# Mutating a nanobody against an archaeal PepSY domain protein

The target is a PepSY domain-containing protein from Archaea, and the sequence here may cover just one domain. The binding site spreads across a face of beta strands and the neighboring loops, mixing exposed hydrophobic side chains with polar and charged ones.

Target sequence: MLDDLKEFLKEIGNVEGKYLVSCFYQDDNWKVDFFDSKEHKIYTYTKVEGKIVINKDDIFQKENKELEVLDIEKIKIGKLEALDKLSDPNGKMILILQVIDSKVVWNITIITPEFNILNTKINAENGEILNESKESIFSFKKSQ

Starting nanobody: EVQLVESGGGLVQAGGSLRLSCVASGIAGRSLAVAWYRQPPGNERDWVATILGGRTFYADSVKGRFTVSRDNAKNTLYLQMNSLEPEDTATYYCWDHVFQIWGQGTLVTVSS

Predicted starting complex, target first:
Amino acid sequence: MLDDLKEFLKEIGNVEGKYLVSCFYQDDNWKVDFFDSKEHKIYTYTKVEGKIVINKDDIFQKENKELEVLDIEKIKIGKLEALDKLSDPNGKMILILQVIDSKVVWNITIITPEFNILNTKINAENGEILNESKESIFSFKKSQ
Amino acid sequence: EVQLVESGGGLVQAGGSLRLSCVASGIAGRSLAVAWYRQPPGNERDWVATILGGRTFYADSVKGRFTVSRDNAKNTLYLQMNSLEPEDTATYYCWDHVFQIWGQGTLVTVSS
């Protein structure tokens, strides 16, 4: 089954000297992020009115580390299958594919009408729910 | 990975003002839900203010004195702190609810 993300990545093609590190889905649109280690910058690709638009941003890191490659071949759980694993998917959705602890992870955030933030992390390779949390934006005591 | 970096902390006299910045690297700047927290010495982190999309929310202790704003072009969240009091002394952190990441913190000391 083709994923709209993989089709978008194929349309972008080879991004010389850069590698994929994250993908962001909101409002029926993908943004994909390529890291340039020589410049230490992120190049973000998105589609606006049928054309690919590229934006450049800085990255700040405490340590001088390379960002990990997001290996698209490890994405075995598609967007819809990942959403089906949520216990309560009602609200504004933000989906992120990123590398966490050397795993490709769906990081899914639901912002409910009651201003709760629901976060679910799913292993994109095997569908395992790695973490779930719920918090209000009005929380007064936040542990480190 | 993404990071948040706070700056603008320092020593200030009571009644003074400071503006804190939280710069987001890469995709963190797209987050709709970012907040300021503060940790007074020897205490837990207390919520200060949140920006959610275009809406802002404040803790009662800072309402009317603090203003949160965002510059999307610079991927920067600001906290304008006016009429500072000694009880505002804390390390101030930004928190991204979407990426669930903290910044490193910036120390604000308000002297009498």
């Amino acid at each position: 089954m083709l994923d709209d993300l993989k089709e978008f990545l194929k349309e972008i093609g080879n991004v010389e000297g850069k590698y994929l590190v994250s993908c962001f889905y909101q409002d029926d649109n993908w943004k994909v992020d390529f890291f340039d280690s020589k410049e230490h910058k992120i190049y973000t690709y998105t589609k606006v009115e049928g054309k690919i638009v590229i934006n450049k941003d800085d990255i700040f890191q405490k340590e001088n580390k390379e960002l990990e490659v997001l290996d698209i071949e490890k994405i075995k759980i598609g967007k819809l299958e990942a959403l089906d694993k949520l216990s309560d998917p009602n609200g504004k959705m933000i989906l992120i594919l990123q590398v966490i602890d050397s795993k490709v992870v769906w990081n899914i955030t639901i912002i409910t009408p009651e201003f709760n933030i629901l976060n679910t992390k799913i292993n994109a390779e095997n569908g395992e729910i790695l973490n779930e949390s719920k918090e209000s934006i009005f929380s007064f005591k936040k542990s480190q | 990975e993404v990071q948040l970096v706070e700056s603008g902390g320092g020593l200030v006299q009571a009644g003074g003002s400071l503006r804190l910045s939280c710069v987001a690297s890469g995709i963190a700047g797209r987050s709709l839900a970012v907040a300021w927290y503060r940790q007074p010495p020897g205490n837990e982190r207390d919520w200060v203010a949140t920006i959610l999309g275009g809406r802002t929310f404040y803790a009662d202790s800072v309402k009317g004195r603090f203003t949160v704003s965002r510059d999307n072009a610079k991927n920067t969240l600001y906290l304008q702190m006016n009429s500072l009091e000694p009880e505002d002394t804390a390390t101030y952190y930004c928190w991204d609810h979407v990426f669930q990441i903290w910044g490193q913190g910036t120390l604000v000391t308000v002297s009498s």

The binder is a 112-residue nanobody with three binding loops, CDR1 to CDR3, on a supporting framework. Numbering is sequential along each chain and follows no antibody scheme. Nothing here is measured: structures and binding effects alike are computed predictions. Each mutant is built on and compared with the current lead, the best design so far, initially the starting nanobody.

## Histidine 97 to isoleucine

His97 in the binder's CDR3 rests against target Ile117. With isoleucine in its place, the modelled interaction gets weaker, and histidine stays. Isoleucine still touches Ile117, but binder Gln100 loses its hydrogen bond to target Lys121. The branched side chain may subtly shift the loop.

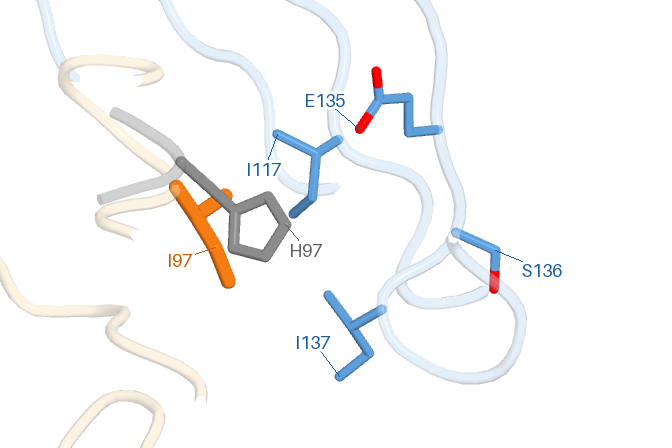
Histidine 97 to isoleucine, with the old side chain gray, the new one orange, and target Ile117, Glu135, Ser136 and Ile137 blue. These views use one predicted model apiece and draw its polar contacts as dashes; the discussion ignores those that don't recur across predictions.

## Phenylalanine 99 to methionine

Also in CDR3, Phe99 lies against target Phe24 and Ile96. The methionine mutant outperforms the starting nanobody in silico and becomes the current lead.

Methionine only grazes target Ile96, Gln98 and Asn107, but binder Gln3 gains a backbone hydrogen bond with target Phe60. Removing a rigid ring may let the rest of the nanobody settle more comfortably.

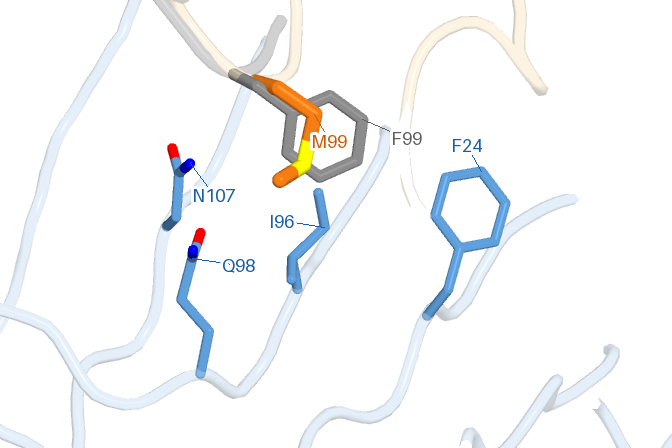
Phenylalanine 99 to methionine, beside target Phe24, Ile96, Gln98 and Asn107.

## Arginine 55 to leucine

Arg55 in CDR2 leans on target Phe115. Swapping in leucine leaves the modelled interaction essentially unchanged, and the mutation is not kept. Leucine touches the same ring, which suggests that the positive charge adds little.

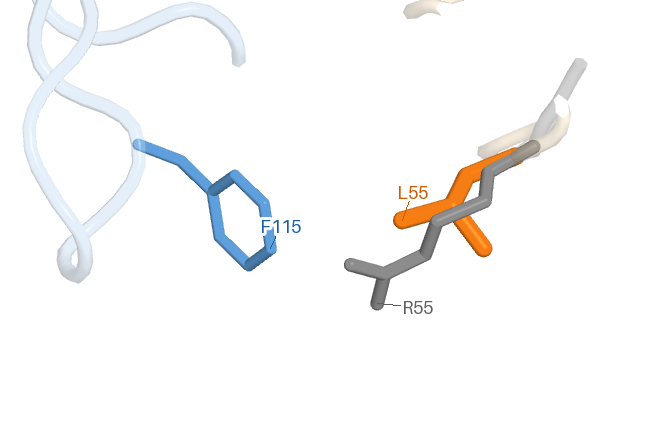
Arginine 55 to leucine, with target Phe115.

## Valine 98 to threonine

The side chain of Val98 in CDR3 meets target Ile94 and Thr109, while its backbone hydrogen-bonds to target Asn107. This mutant underperforms badly in silico and is dropped.

Threonine still touches Ile94, but the backbone bond now goes to Thr109. The two amino acids have nearly the same shape, so the likely cost is putting a hydroxyl on a surface that suits a methyl group.

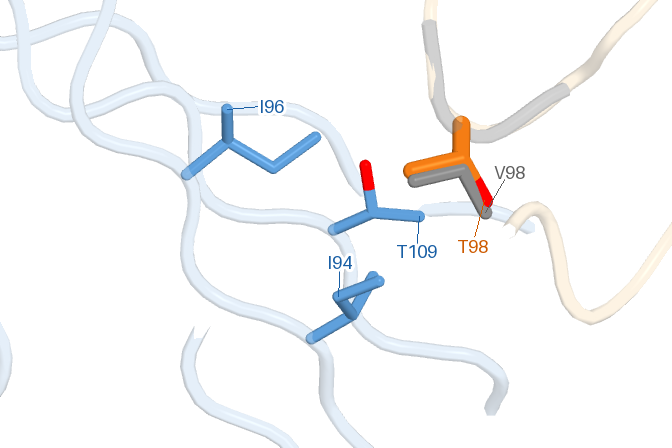
Valine 98 to threonine, near target Ile94, Ile96 and Thr109.

## Leucine 52 to glutamine

Leu52 in CDR2 covers target Ile111 and Phe115. The modelled interaction gets weaker with glutamine, so leucine remains. Glutamine holds on to Ile111 but loses Phe115, and its polar amide is probably a poor match for these greasy neighbors.

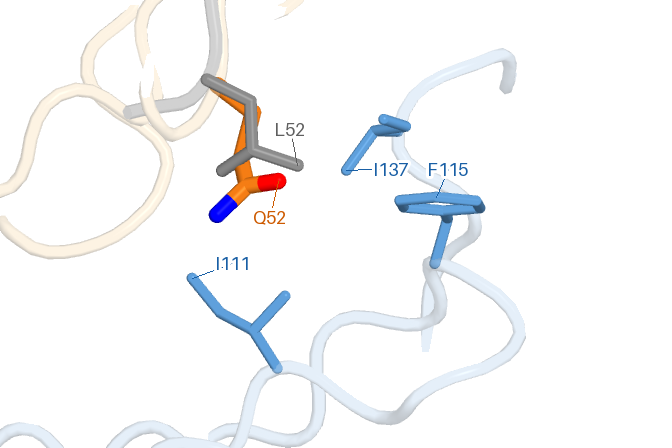
Leucine 52 to glutamine, with target Ile111, Phe115 and Ile137.

## Isoleucine 27 to lysine, threonine 50 to asparagine, phenylalanine 57 to glutamate and histidine 97 to tryptophan

In CDR1, Ile27 touches target Asp33 and Ile42. In CDR2, Thr50 brushes target Ile137, and Phe57 sits against target Phe115, Ile137 and Phe138. His97 in CDR3 contacts target Ile117 and Ile137. Together, the mutations make the modelled interaction much weaker, and none is kept.

Binder Lys27 moves to target Ser22, Asn50 contacts Ile137, Glu57 loses Ile137, and Trp97 extends to Glu135 and Phe140. Placing charges at two hydrophobic positions could outweigh the tryptophan's extra reach, though the effects cannot be separated.

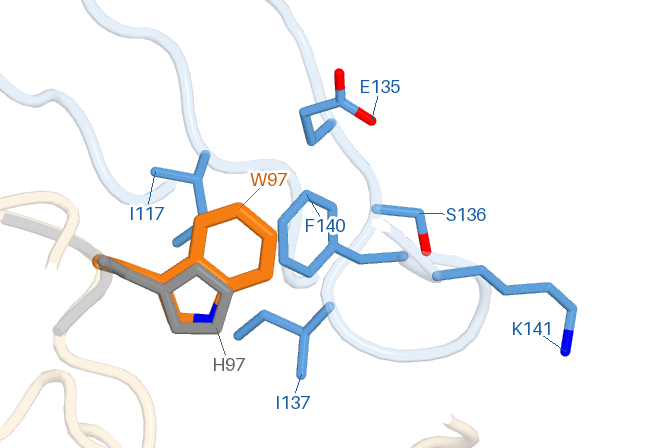
Histidine 97 to tryptophan, with target Ile117, Glu135, Ile137 and Phe140 among the residues drawn.

## Leucine 32 to valine

In the current lead, Leu32 of CDR1 touches target Ile111. Valine performs about equally in silico and is not adopted. It makes only glancing contact with target Gln26, Ile94 and Ile111, so close packing here seems to matter little in this design.

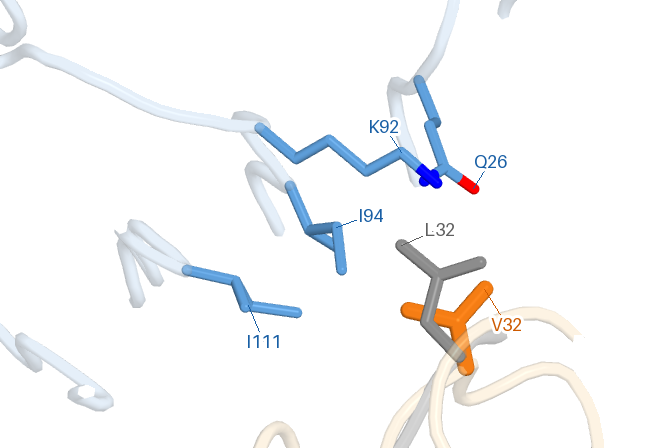
Leucine 32 to valine, near target Gln26, Lys92, Ile94 and Ile111.

## Arginine 55 to lysine

This mutation returns to Arg55 of CDR2, which rests on target Phe115. The modelled interaction holds about level, and arginine stays. Lysine finds no lasting partner on the target, so even the ring contact appears dispensable at this position.

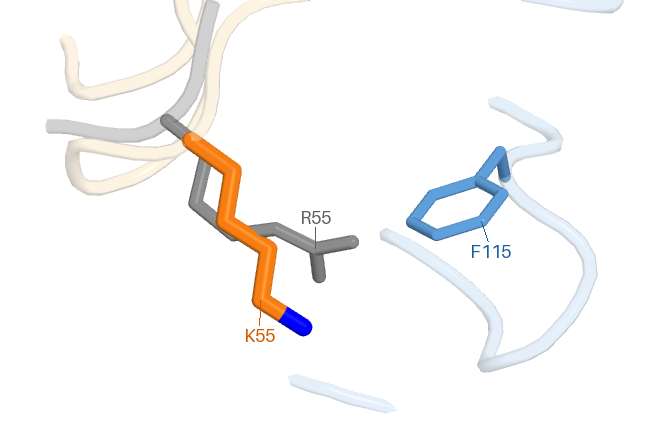
Arginine 55 to lysine, alongside target Phe115.

## Arginine 30 to glutamate

Arg30 in CDR1 lies against target Phe24 and forms a salt bridge with target Asp33. Reversing the charge gives a mutant that underperforms in silico and is set aside.

Glutamate forms its own salt bridge, with target Lys31, but binder Val2 and Ser25 lose target Ile59, and binder Ile27 loses target Ile42. The new charge pair may come at the price of a less favorable loop position.

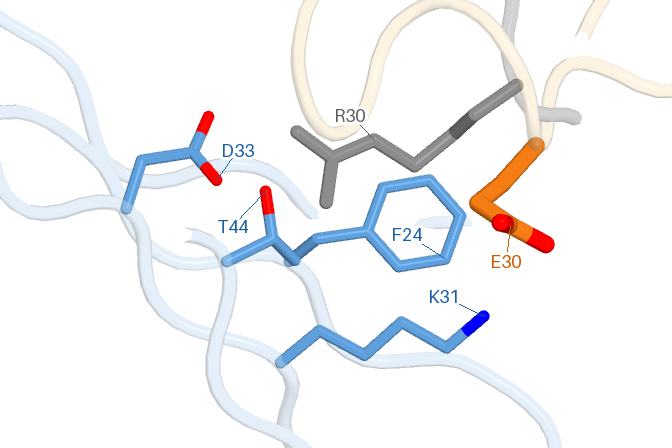
Arginine 30 to glutamate, with target Phe24, Lys31, Asp33 and Thr44.

## Alanine 33 to aspartate

The binder's Ala33, in CDR1, only just reaches target Ile111. Aspartate makes no appreciable difference in silico, so the current lead stands.

The new side chain touches Ile111 and forms a salt bridge with target Lys92. Meanwhile, binder Trp47 and Phe57 both lose target Phe138, and the gains and losses plausibly cancel.

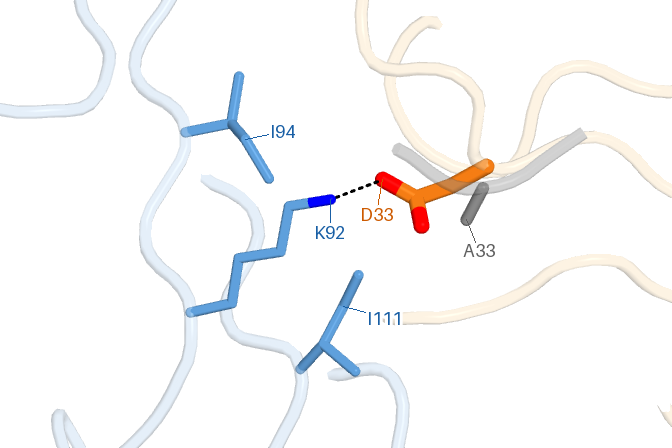
Alanine 33 to aspartate, near target Lys92, Ile94 and Ile111.

## Alanine 33 to isoleucine, arginine 55 to glutamine, valine 98 to isoleucine and methionine 99 to glutamine

These mutations span all three loops. Binder Ala33 skims target Ile111, Arg55 rests on target Phe115, Val98 meets target Ile94 and Thr109, and Met99 lightly touches target Ile96, Gln98 and Asn107. The modelled interaction gets stronger, and all four mutations pass into the current lead.

Binder Ile33 now reaches both Ile111 and Ile117 on the target. Gln55 and Ile98 keep their predecessors' side-chain partners, and Gln99 hydrogen-bonds to target Gln98. Fuller hydrophobic packing and a matched polar pair are plausible reasons, but no single mutation can take the credit. Binder Arg30 also loses its salt bridge to target Asp33, so that bridge appears not to be essential.

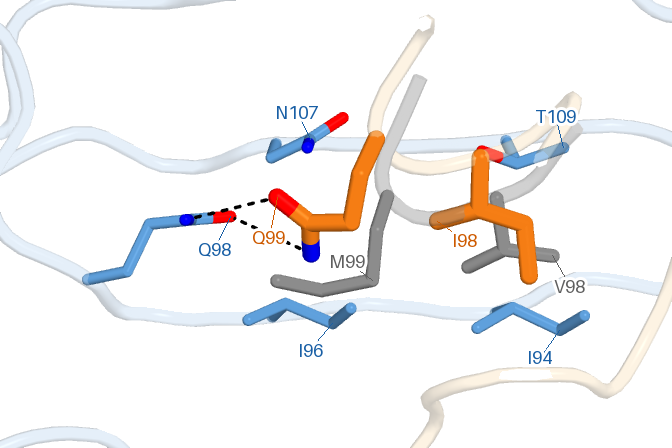
Valine 98 to isoleucine and methionine 99 to glutamine, with target Ile94, Ile96, Gln98, Asn107 and Thr109.

## Glycine 26 to alanine

Gly26 in CDR1 uses its backbone to hydrogen-bond with target Thr44 and the backbone of target Asp58. Adding a methyl group makes the modelled interaction weaker, and glycine is retained.

Alanine touches target Asp57 but loses both bonds, and framework residues Gln3 and Val5 no longer pack against target Phe60. This close approach probably depends on glycine's small size or backbone freedom.

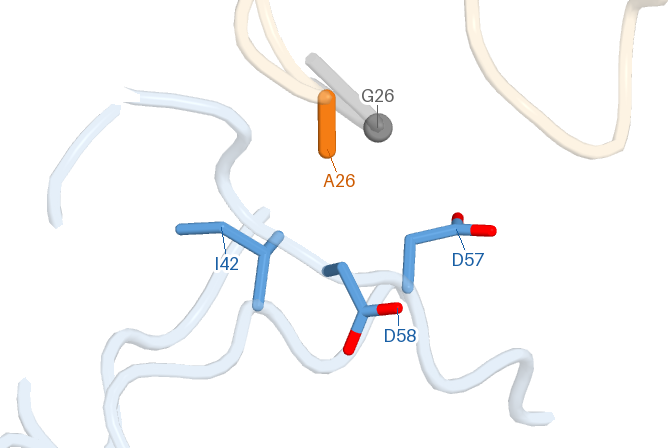
Glycine 26 to alanine, beside target Ile42, Asp57 and Asp58.

## Glycine 53 to glutamate

Gly53 in CDR2 has no consistent contact with the target. With glutamate, the mutant outperforms the current lead in silico and takes its place.

Glu53 lies along target Lys92, forms a salt bridge with it and hydrogen-bonds to target Gln26. Unlike aspartate at binder position 33, it reaches this lysine without costing contacts elsewhere, which likely explains the gain.

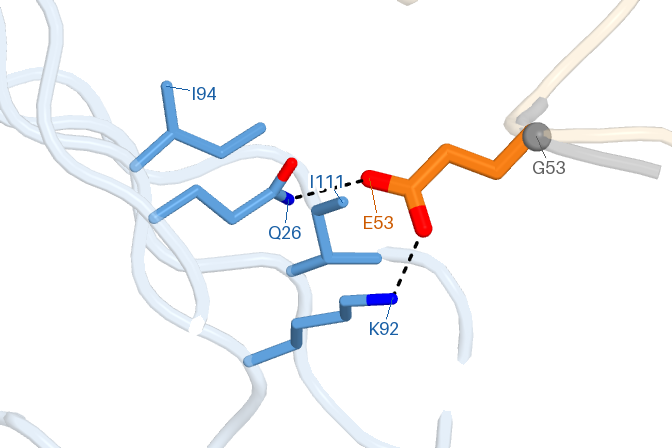
Glycine 53 to glutamate, with target Gln26, Lys92, Ile94 and Ile111.

## Phenylalanine 57 to leucine

Phe57 in CDR2 sits among target Phe115, Ile137 and Phe138. Here the modelled interaction becomes far weaker, and the mutation is discarded. Leucine keeps only Phe138. Being hydrophobic is apparently not enough, and a broad ring may be needed to span this cluster.

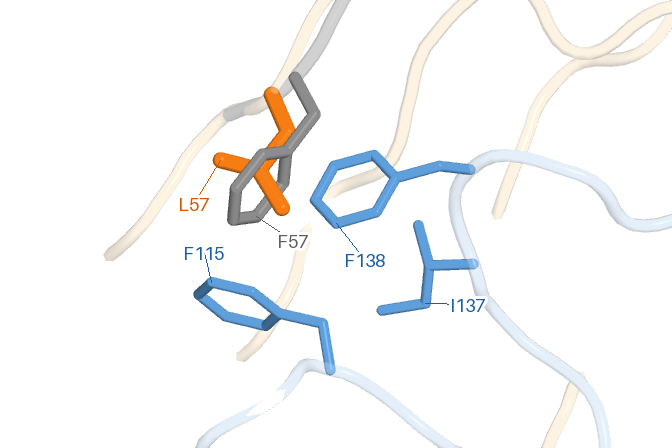
Phenylalanine 57 to leucine, with target Phe115, Ile137 and Phe138.

## Glycine 26 to lysine, isoleucine 27 to arginine, isoleucine 33 to phenylalanine and isoleucine 98 to asparagine

In CDR1, Gly26 bonds to the backbone of target Asp58, Ile27 touches target Asp33, Ile42 and Ile59, and Ile33 covers target Ile111 and Ile117. Ile98 in CDR3 lies on target Ile94 and Thr109. The combination underperforms severely in silico and goes no further.

The complex has no reliable predicted arrangement, so new contacts cannot be described. Replacing Gly26 and making position 98 polar each hurt earlier predictions, and both may contribute here.

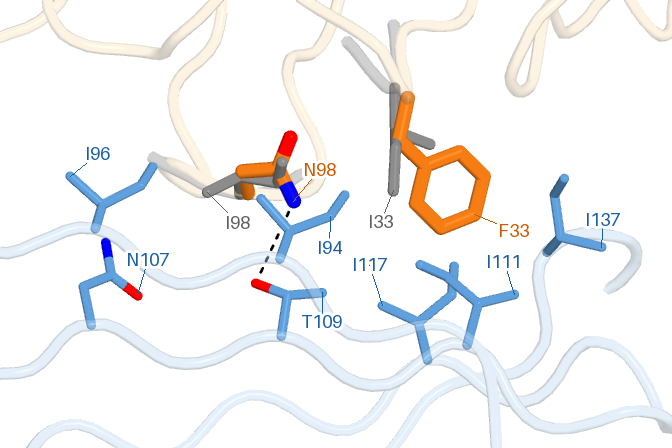
Isoleucine 98 to asparagine and isoleucine 33 to phenylalanine, with target residues including Ile94, Thr109, Ile111 and Ile117.

## Isoleucine 27 to leucine, glycine 29 to arginine, leucine 32 to phenylalanine and glutamate 53 to tryptophan

Within CDR1, Ile27 contacts target Asp33, Ile42 and Ile59, Gly29 grazes target Phe24 and Ile96, and Leu32 touches target Phe24 and Ile94. Glu53 in CDR2 pairs with target Lys92 and Gln26. The modelled interaction gets weaker, leaving the current lead in place.

Binder Arg29 forms salt bridges with target Asp33 and Asp57, Phe32 meets Phe24 and Gln26, and Trp53 covers Lys92, Ile94 and Ile111. However, Leu27 shifts to target Gln98, and the polar bonds of Glu53 disappear. Those losses may outweigh the additions, although no mutation is isolated.

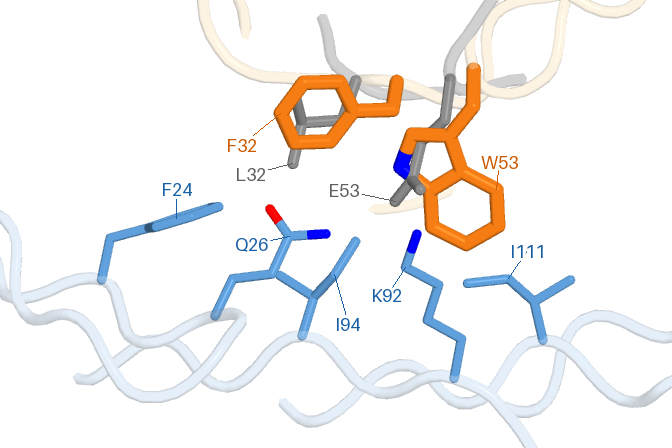
Glutamate 53 to tryptophan and leucine 32 to phenylalanine, with target Phe24, Gln26, Lys92, Ile94 and Ile111.

## Isoleucine 27 to histidine

This time Ile27 of CDR1, which lies against target Asp33, Ile42 and Ile59, changes alone. Histidine underperforms in silico and is not carried forward.

It makes only faint contact with target Ser22, Asp33 and Leu67, and binder Ala28 loses target Phe24 and Lys31. Isoleucine's shape and nonpolar character probably help seat the loop.

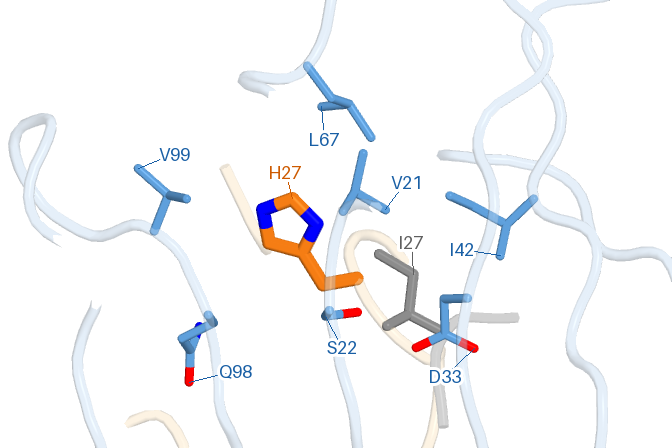
Isoleucine 27 to histidine, with target residues including Ser22, Asp33, Ile42 and Leu67.

## Leucine 52 to histidine

Leu52 in CDR2 now sits against target Ile111 and Ile137. With histidine, the modelled interaction gets weaker, so leucine is kept. The ring touches target Phe115 but gives up both isoleucines. As with glutamine, a more polar side chain seems ill suited to this patch.

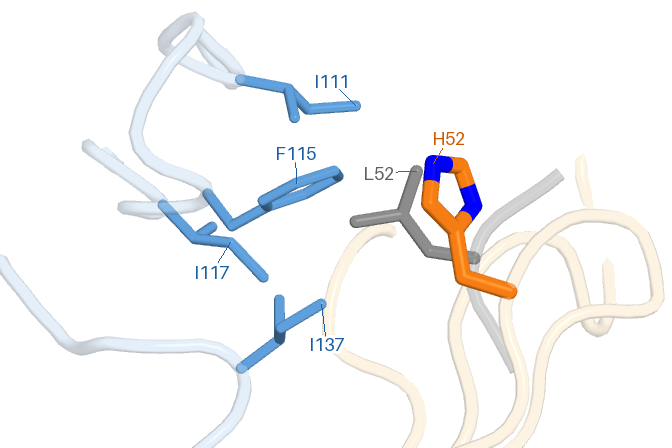
Leucine 52 to histidine, near target Ile111, Phe115, Ile117 and Ile137.

## The resulting design

The best design overall is the current lead as it stands after glycine 53 to glutamate. It also carries alanine 33 to isoleucine, arginine 55 to glutamine, valine 98 to isoleucine and phenylalanine 99 to glutamine, the last by way of methionine. It far outperforms the starting nanobody in silico, and its interface is predicted with confidence.

Final sequence: EVQLVESGGGLVQAGGSLRLSCVASGIAGRSLIVAWYRQPPGNERDWVATILEGQTFYADSVKGRFTVSRDNAKNTLYLQMNSLEPEDTATYYCWDHIQQIWGQGTLVTVSS

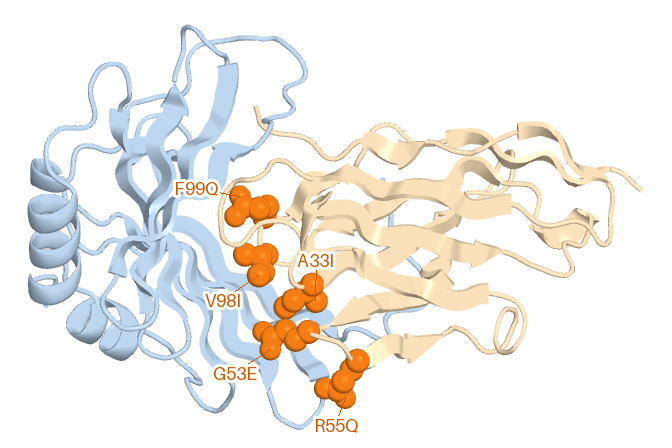
The whole final complex, with the target pale blue, the binder pale orange, and side chains that differ from the start as orange spheres.

## What this target wants from a binder

The predictions favor nonpolar side chains over the target's hydrophobic patches. That means an aromatic ring at binder position 57 against target Phe115, Ile137 and Phe138, leucine at 52 beside target Ile111, and valine or isoleucine at 98 on target Ile94 and Thr109. Isoleucine also fits at binder position 33, though its evidence comes only from a combined mutant.

In CDR1, the predictions favor Gly26 for its backbone bond to target Asp58, and Ile27 for packing near target Ile42 and Ile59. Among the binder's polar residues, they favor Glu53 opposite target Lys92 and Gln26, and histidine over isoleucine at 97. Position 99 does better without its ring, while 55 tolerates varied side chains.

The changes to avoid, as modelled, are polar side chains at binder positions 27, 52 and 98, a smaller side chain at 57, any side chain at 26 and glutamate at 30. A new salt bridge is predicted to help here only when the surrounding packing survives.